Varying a minibinder against a cupin domain

A proline in a loop near the target's C-terminus sits where two helices of the starting binder meet its surface. The target is a cupin domain from Burkholderiaceae, predicted to be a mannose-6-phosphate isomerase, and the binder has 92 residues. All structures and binding changes here are computed, with nothing measured in the lab.

Target: MDDIVQLSGNGNAAESGRAFSYEMAVSHLTTPKAMFMCLATIEPGETIPPHMHPEGTETILHILSGRVEHRYGKNLEKTMLNQPGDFIFIPGNVPHQPVNLSSTEPVTAIVACNFDISIDGNSIPYAGTP

Starting binder: SKEELALARVDLVKDEEDRSLRRRMVRQIFRAYRANAEDHKDDGATPDAFLVASLESFRDWFLFTSATKDGERQRRNERALRDVLALVRSLL

The two are predicted to dock like this:
């Protein structure tokens, strides 16, 4: 491909009625090899189920609006509160669970990855010790 | 392996789209099982306990990420999920 490609902001947007959605900004019309980026939204009061990404993956978040509590660690015992303007790095094999603490405001964030986060196998559902 | 047994049972499903969906579910469940068991290998829980926990984590993840307003798709997804969970549980 020898051209610059523009992707509109509604590429792979989640279906209406979902509590969490993101739009792929890069991978929809292109075949990038190394970098993926999307806009993610967590609706008010929603909790993403615990998960992690495979070894070797790297995810960087930049919070645009709203506040998210990230629970993380082997038993999700650690927490941090992320605010607009924050950058968060999440390496592979680190379990995490984002929570939108607001009952009224969505969280929006840019998500940049070295993997295609939209592929089913690139998010691994996580359980702590049973 | 239990994963191989589950995949062999899923391969009996005649509809290609349904079979593909169920195969992906089985593979994701066992990937989660291996990841969870490795993280907690010294914690004293049995392999079967980790598999049950991973089934439940996968169920929650799938229901959250695959929710759709397309009623026919939603019913297909829920049936496949129910059948795969029962199948894997039957191998404990």
């Amino acid at each position: 491909m020898d051209d610059i490609v523009q992707l509109s902001g509604n590429g792979n947007a989640a279906e209406s009625g979902r509590a969490f959605s993101y739009e792929m900004a890069v991978s929809h019309l292109t075949t990038p090899k190394a970098m993926f980026m999307c806009l993610a939204t967590i609706e008010p009061g929603e909790t993403i189920p615990p998960h992690m990404h495979p070894e070797g993956t790297e995810t960087i978040l930049h919070i645009l609006s709203g506040r998210v509590e990230h629970r993380y660690g082997k038993n999700l015992e650690k927490t941090m509160l992320n605010q607009p303007g924050d950058f968060i790095f999440i390496p592979g094999n680190v379990p995490h669970q984002p929570v939108n603490l607001s009952s009224t405001e969505p969280v929006t964030a840019i998500v940049a990855c070295n993997f295609d986060i939209s592929i089913d196998g690139n998010s691994i559902p996580y359980a702590g010790t049973p | 392996s239990k994963e191989e047994l589950a995949l062999a049972r899923v391969d009996l499903v005649k509809d290609e789209e349904d079979r593909s969906l169920r195969r992906r579910m089985v593979r994701q469940i066992f990937r989660a099982y291996r990841a969870n068991a490795e993280d907690h290998k010294d914690d004293g829980a049995t392999p079967d306990a980790f598999l049950v926990a991973s089934l439940e984590s996968f169920r929650d993840w799938f229901l959250f990420t695959s929710a759709t307003k397309d009623g026919e798709r939603q019913r297909r997804n829920e049936r496949a999920l129910r059948d795969v969970l029962a199948l894997v549980r039957s191998l404990l």

Each candidate is made from, and compared with, the template, meaning the best design so far. Replacements are always in the binder.

1. Q: Suppose we change Asn36 to Ala, in helix 2. Is that a predicted upgrade for binding? A: No, more of a wash, so the template stays. Asn36 rests against target Tyr126 and Ala127 and hydrogen bonds to the latter's backbone. Alanine only grazes them, suggesting that the amide's bond adds little.

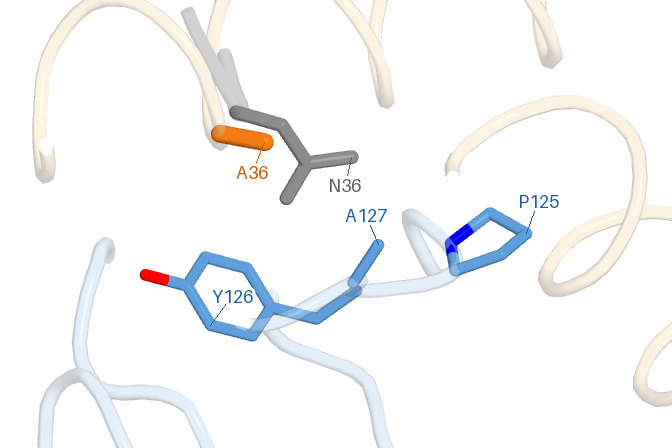
Asn36 to Ala, with the old side chain gray, the new one orange, and target Pro125, Tyr126 and Ala127 blue. Here and below, any dashes link polar atoms that lie close in one sampled model; the text counts only contacts that most of the models share.

2. Q: Is predicted binding worse or better with Trp61 to His, in helix 3? A: Worse, so tryptophan stays. It spans target Pro49, His51, Ser123 and Pro125. Histidine keeps Pro125 and hydrogen bonds to Ser123 but loses the other two. The polar bond apparently cannot make up for a smaller ring surface.

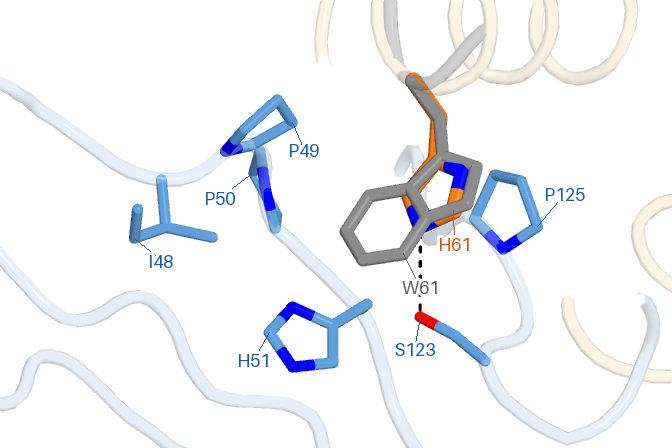
Trp61 to His, among target Pro49, His51, Ser123 and Pro125.

3. Q: How would you characterise the effect of Ala32 to Glu, in helix 2? A: Unfavourable: predicted binding suffers greatly, and the candidate is dropped. Alanine lies against target Pro125, whereas with glutamate the binder cannot be placed reliably. A longer, charged side chain probably fits poorly beside that nonpolar ring.

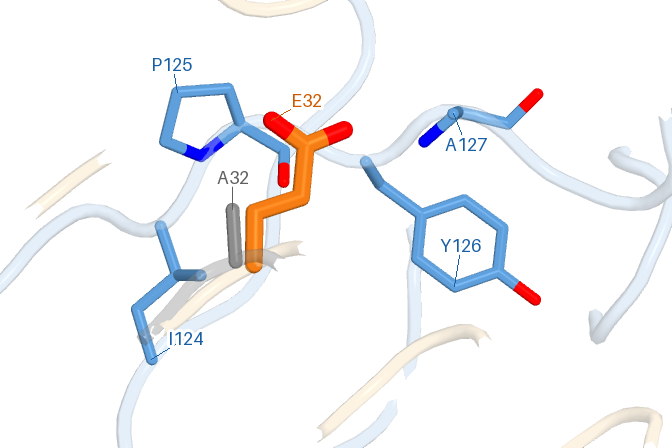
Ala32 to Glu, near target Ile124, Pro125 and Tyr126.

4. Q: How is modelled binding affected by Ser57 to Ala, in helix 3? A: Positively, and this becomes the template. Serine touches target Pro125 and hydrogen bonds to the backbone of target Tyr126; alanine keeps only the proline contact. Perhaps taking the hydroxyl out of water costs more than its bond repays.

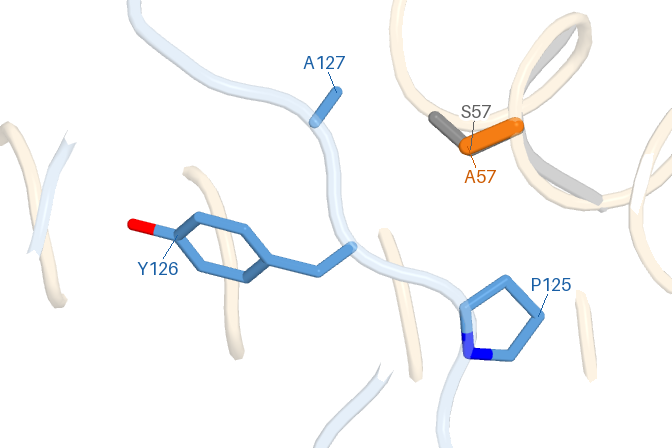
Ser57 to Ala, beside target Pro125, Tyr126 and Ala127.

5. Q: With Arg31 to Trp, Ala32 to Trp and Ala53 to Phe, is binding tightened or loosened? A: Greatly loosened, by the look of the prediction, so none is kept. The original residues meet target Ile124, Pro125 and Pro130 respectively, but the candidate yields no trustworthy complex. Crowding by large rings is plausible, though no single replacement can be blamed.

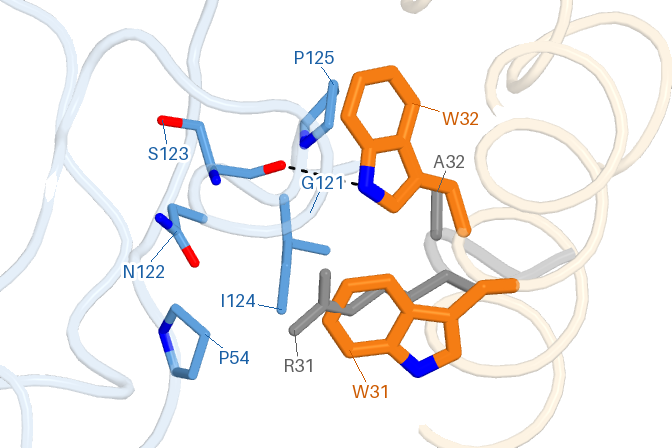
Arg31 to Trp and Ala32 to Trp, near target Gly121, Ile124 and Pro125.

6. Q: Does Arg31 to Ala, in helix 2, make the binder stickier? A: No, it is predicted to be about equally sticky, and the template stands. Arginine hydrogen bonds to the backbone of target Gly121 and lies along target Ile124. Alanine merely brushes Ile124, so the long, charged side chain seems dispensable.

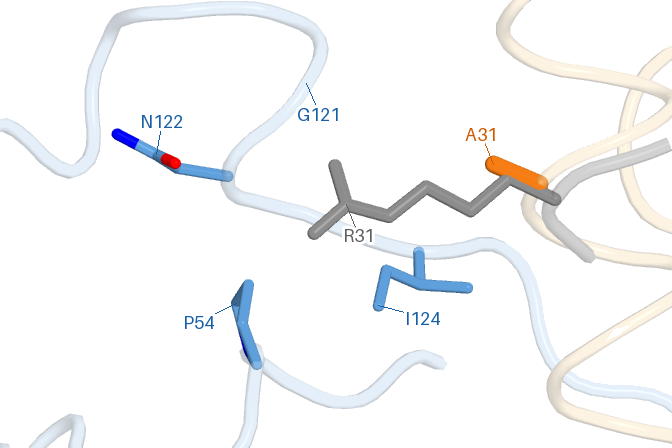
Arg31 to Ala, with target Pro54, Gly121 and Ile124.

7. Q: Suppose we change Thr65 to Ser, in helix 3. Would we expect an upgrade? A: No, the prediction is much the same, and threonine remains. Its backbone hydrogen bond to target Arg18 disappears, and serine finds no lasting partner. That contact apparently counts for little.

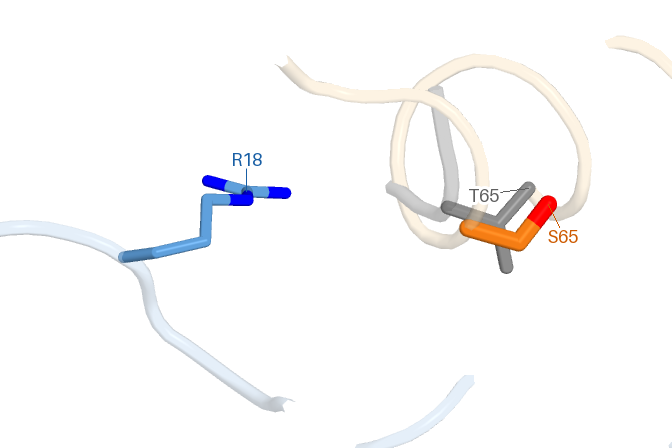
Thr65 to Ser, beside target Arg18.

8. Q: Is computed binding worse or better with Phe58 to Ile, in helix 3? A: Worse, so phenylalanine stays. Both touch target Pro125, but a flat aromatic face may suit proline better than a branched chain does. Helix 2 also loses packing against target Lys74, Ile124 and Ala127, although other contacts with Ala127 appear.

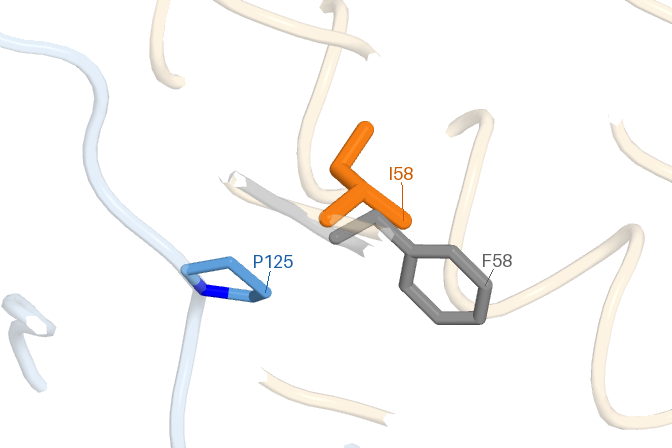
Phe58 to Ile, beside target Pro125.

9. Q: How would you characterise Asn36 to Ala now that the template carries Ala57? A: Neutral: predicted binding is essentially unaltered, and asparagine is retained. Alanine still meets target Ala127, but gives up the hydrogen bond to its backbone and the contact with target Tyr126. The amide looks optional in both backgrounds.

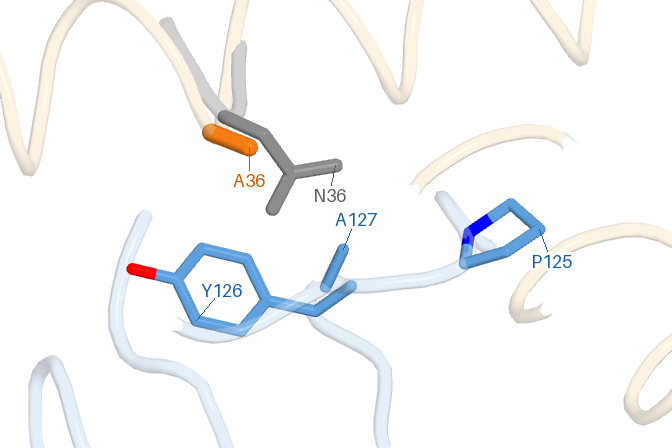
Asn36 to Ala, near target Pro125, Tyr126 and Ala127.

10. Q: How is predicted binding affected by Ala57 to Phe? A: Very negatively, so alanine stays. The ring meets target Tyr126 and Ala127 in place of Pro125. Binder Phe58 also loses that proline, while binder Ala45 and Ala49 lose target Pro130. The extra bulk seems to wedge the surfaces apart.

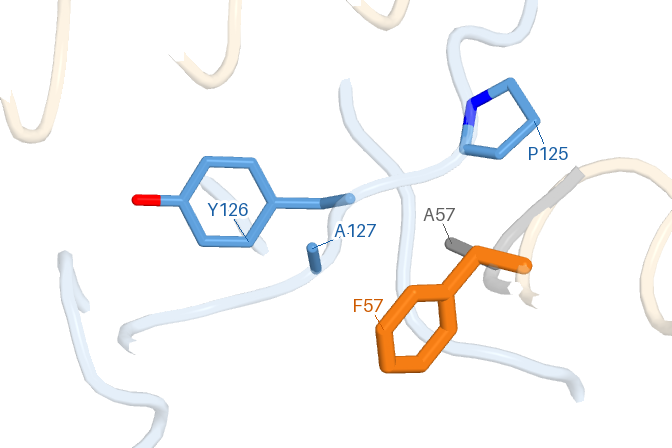
Ala57 to Phe, with target Pro125, Tyr126 and Ala127.

11. Q: With Trp61 to Leu, is binding tightened or loosened? A: Loosened, as modelled, and the template holds. Leucine reaches target Pro49, His51, Ser123 and Pro125, but misses target Ile48, which tryptophan touches in this template. Taken with histidine's result, this suggests that the site favours the broad indole over smaller groups, polar or greasy.

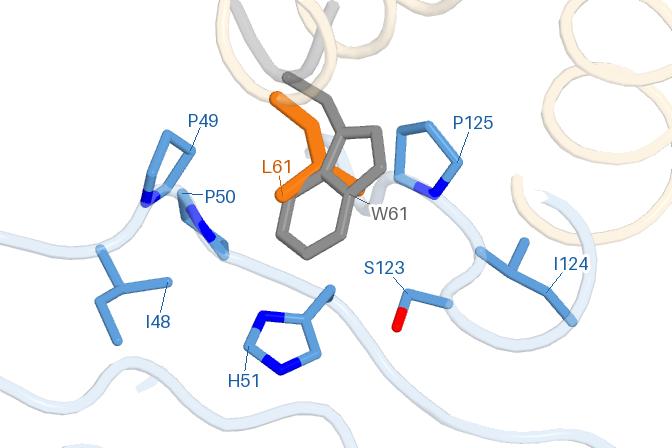
Trp61 to Leu, among target Ile48, Pro49, His51 and Pro125.

12. Q: Do His40 to Val, Ala53 to Leu and Phe58 to Leu make the binder stickier? A: No, far less sticky by prediction, and all are discarded. In the template, His40 hydrogen bonds with target Lys74, Tyr126 and Thr129, while Ala53 and Phe58 meet target Pro130 and Pro125. The candidate has no dependable placement, so its contacts cannot tell us which replacement matters.

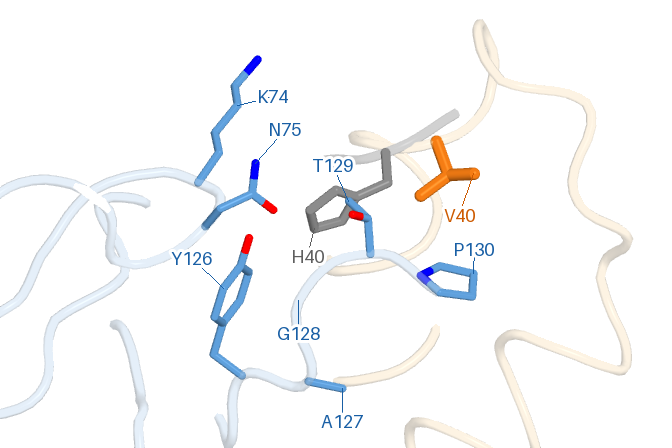
His40 to Val, near target Lys74, Tyr126 and Thr129.

13. Q: Suppose we change Phe64 to Tyr, in helix 3. Is that a computed upgrade? A: No, roughly a tie, so phenylalanine remains. Both rings cover target Phe20, Ile48 and Pro49. Tyrosine loses target Ala19 and adds a hydrogen bond to the Phe20 backbone. The ring they share probably does the useful work.

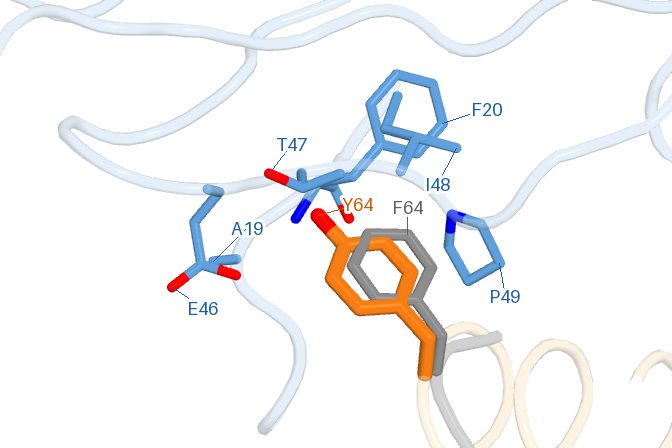
Phe64 to Tyr, among target Ala19, Phe20, Ile48 and Pro49.

14. Q: Is expected binding worse or better with Asn36 to Met, His40 to Leu and Ala53 to Ile? A: Worse, so none carries forward. Methionine and isoleucine keep their predecessors' neighbours, but leucine loses target Lys74 and Tyr126, and the hydrogen bonds from binder positions 36 and 40 vanish. Since Asn36 seems optional, losing His40 is a reasonable suspect, though it is never replaced alone.

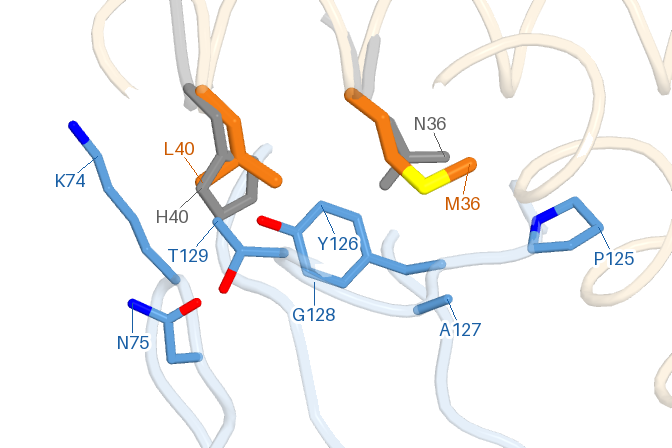
His40 to Leu and Asn36 to Met, near target Lys74, Tyr126 and Ala127.

15. Q: How would you characterise Asp39 to Ile, in helix 2? A: Favourable: predicted binding improves, giving a new template. Aspartate hydrogen bonds to target Tyr126 and, through its own backbone, to target Lys74. Isoleucine drops those bonds and nestles against target Met52 and Tyr126. This largely nonpolar pair probably suits a hydrocarbon better than a charge.

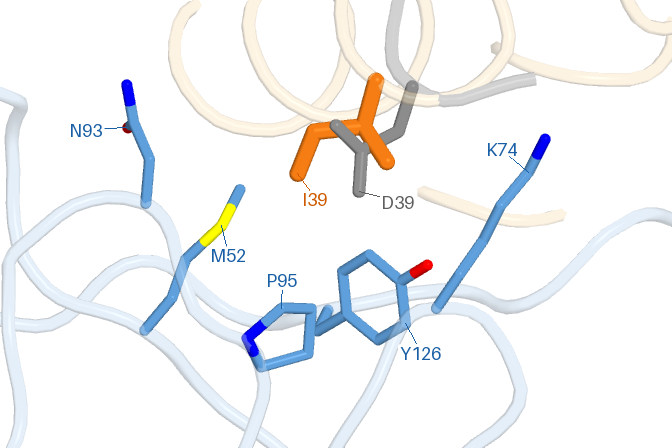
Asp39 to Ile, with target Met52, Lys74 and Tyr126.

16. Q: How is modelled binding affected by His40 to Tyr, Ala57 to Trp and Lys69 to Asn? A: Very negatively, and the template is unchanged. No credible complex emerges. Beforehand, His40 bonds to target Tyr126, Ala57 sits against target Pro125 through Ala127, and loop residue Lys69 hardly reaches the target. Crowding at 57 would echo the phenylalanine result, but the three effects cannot be separated.

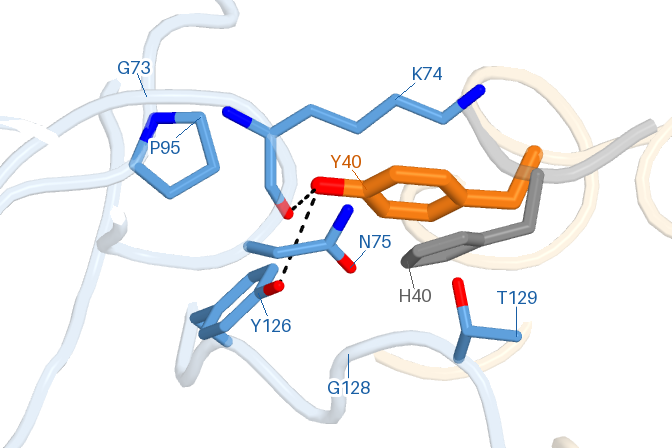
His40 to Tyr, near target Lys74, Pro95 and Tyr126.

17. Q: With Leu55 to Met, in helix 3, is predicted binding tightened or loosened? A: Seemingly neither, so leucine stays. Neither side chain makes sustained contact with the target, and exchanging similar nonpolar residues there presumably disturbs little.

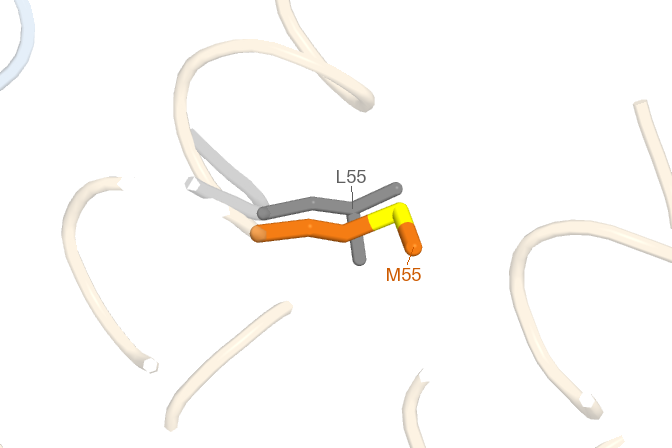
Leu55 to Met, with no target residue close enough to draw.

18. Q: Do Arg31 to Lys, Ala45 to Val and Phe50 to Val make the binder stickier? A: Yes, stickier as computed, and all three enter the template. Lysine preserves arginine's contacts with target Gly121 and Ile124 and adds packing against the glycine. Both valines, in the loop and helix 3, ease away from target Pro130, which binder His40 now meets, while binder Ile39 gains target Lys74. This resettling may explain the gain, but no replacement earns separate credit.

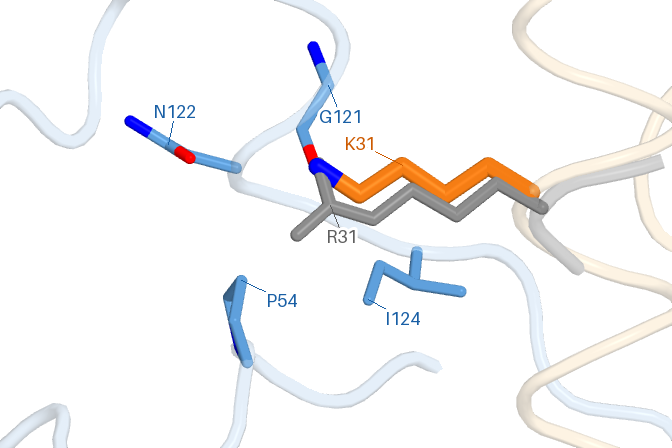
Arg31 to Lys, with target Pro54, Gly121 and Ile124.

19. Q: Suppose we change Gln28 to Arg, in helix 2. Is that a predicted upgrade? A: No, a wash, and glutamine stays. Both lie against target Asp120, and arginine adds a salt bridge. Water competes well for charged groups, which may explain why the pairing brings no clear benefit.

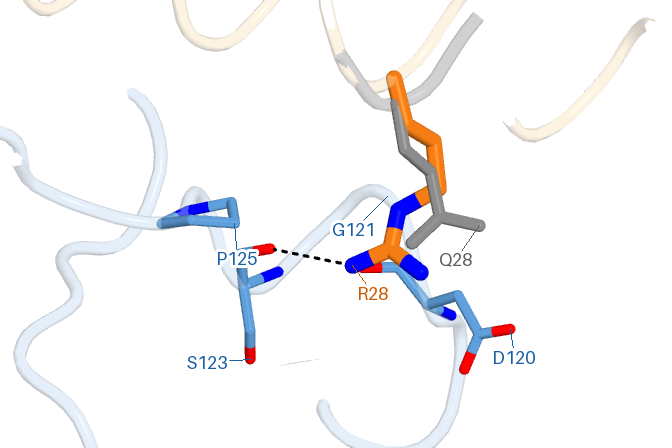
Gln28 to Arg, near target Asp120 and Gly121.

The best design is candidate 18, predicted to bind far better than the start. It carries Arg31 to Lys, Asp39 to Ile, Ala45 to Val, Phe50 to Val and Ser57 to Ala.

Final binder: SKEELALARVDLVKDEEDRSLRRRMVRQIFKAYRANAEIHKDDGVTPDAVLVASLEAFRDWFLFTSATKDGERQRRNERALRDVLALVRSLL

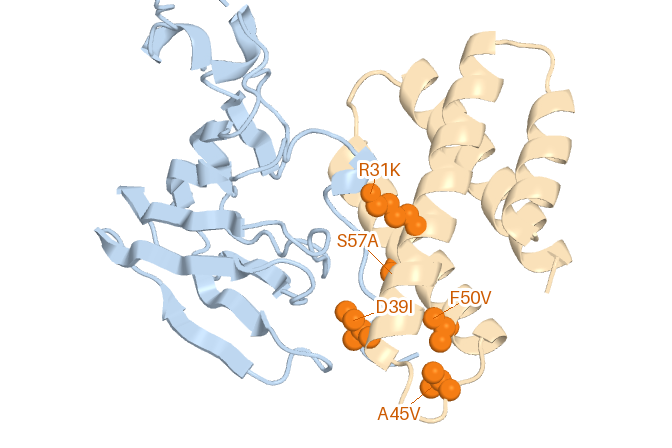
The final complex, with the target pale blue, the binder pale orange, and side chains that differ from the start as orange spheres.

So what does this target want? The predictions favour close, mostly nonpolar packing around target Pro125: a broad tryptophan at binder position 61, an aromatic ring at 58, and small alanines at 57 and 32. They also favour isoleucine at binder position 39, against target Met52 and Tyr126. Binder position 64 accepts phenylalanine or tyrosine. Keeping binder His40 looks prudent, and Lys31, Val45 and Val50 are favoured together, though both conclusions rest on combined replacements.

The predictions argue against bulk at binder position 57, glutamate at 32, and smaller side chains at 58 or 61. Polar contacts added or removed at binder positions 28, 31, 36, 64 and 65 change little on their own, so the modelled preference is for a snug fit ahead of extra hydrogen bonds or salt bridges.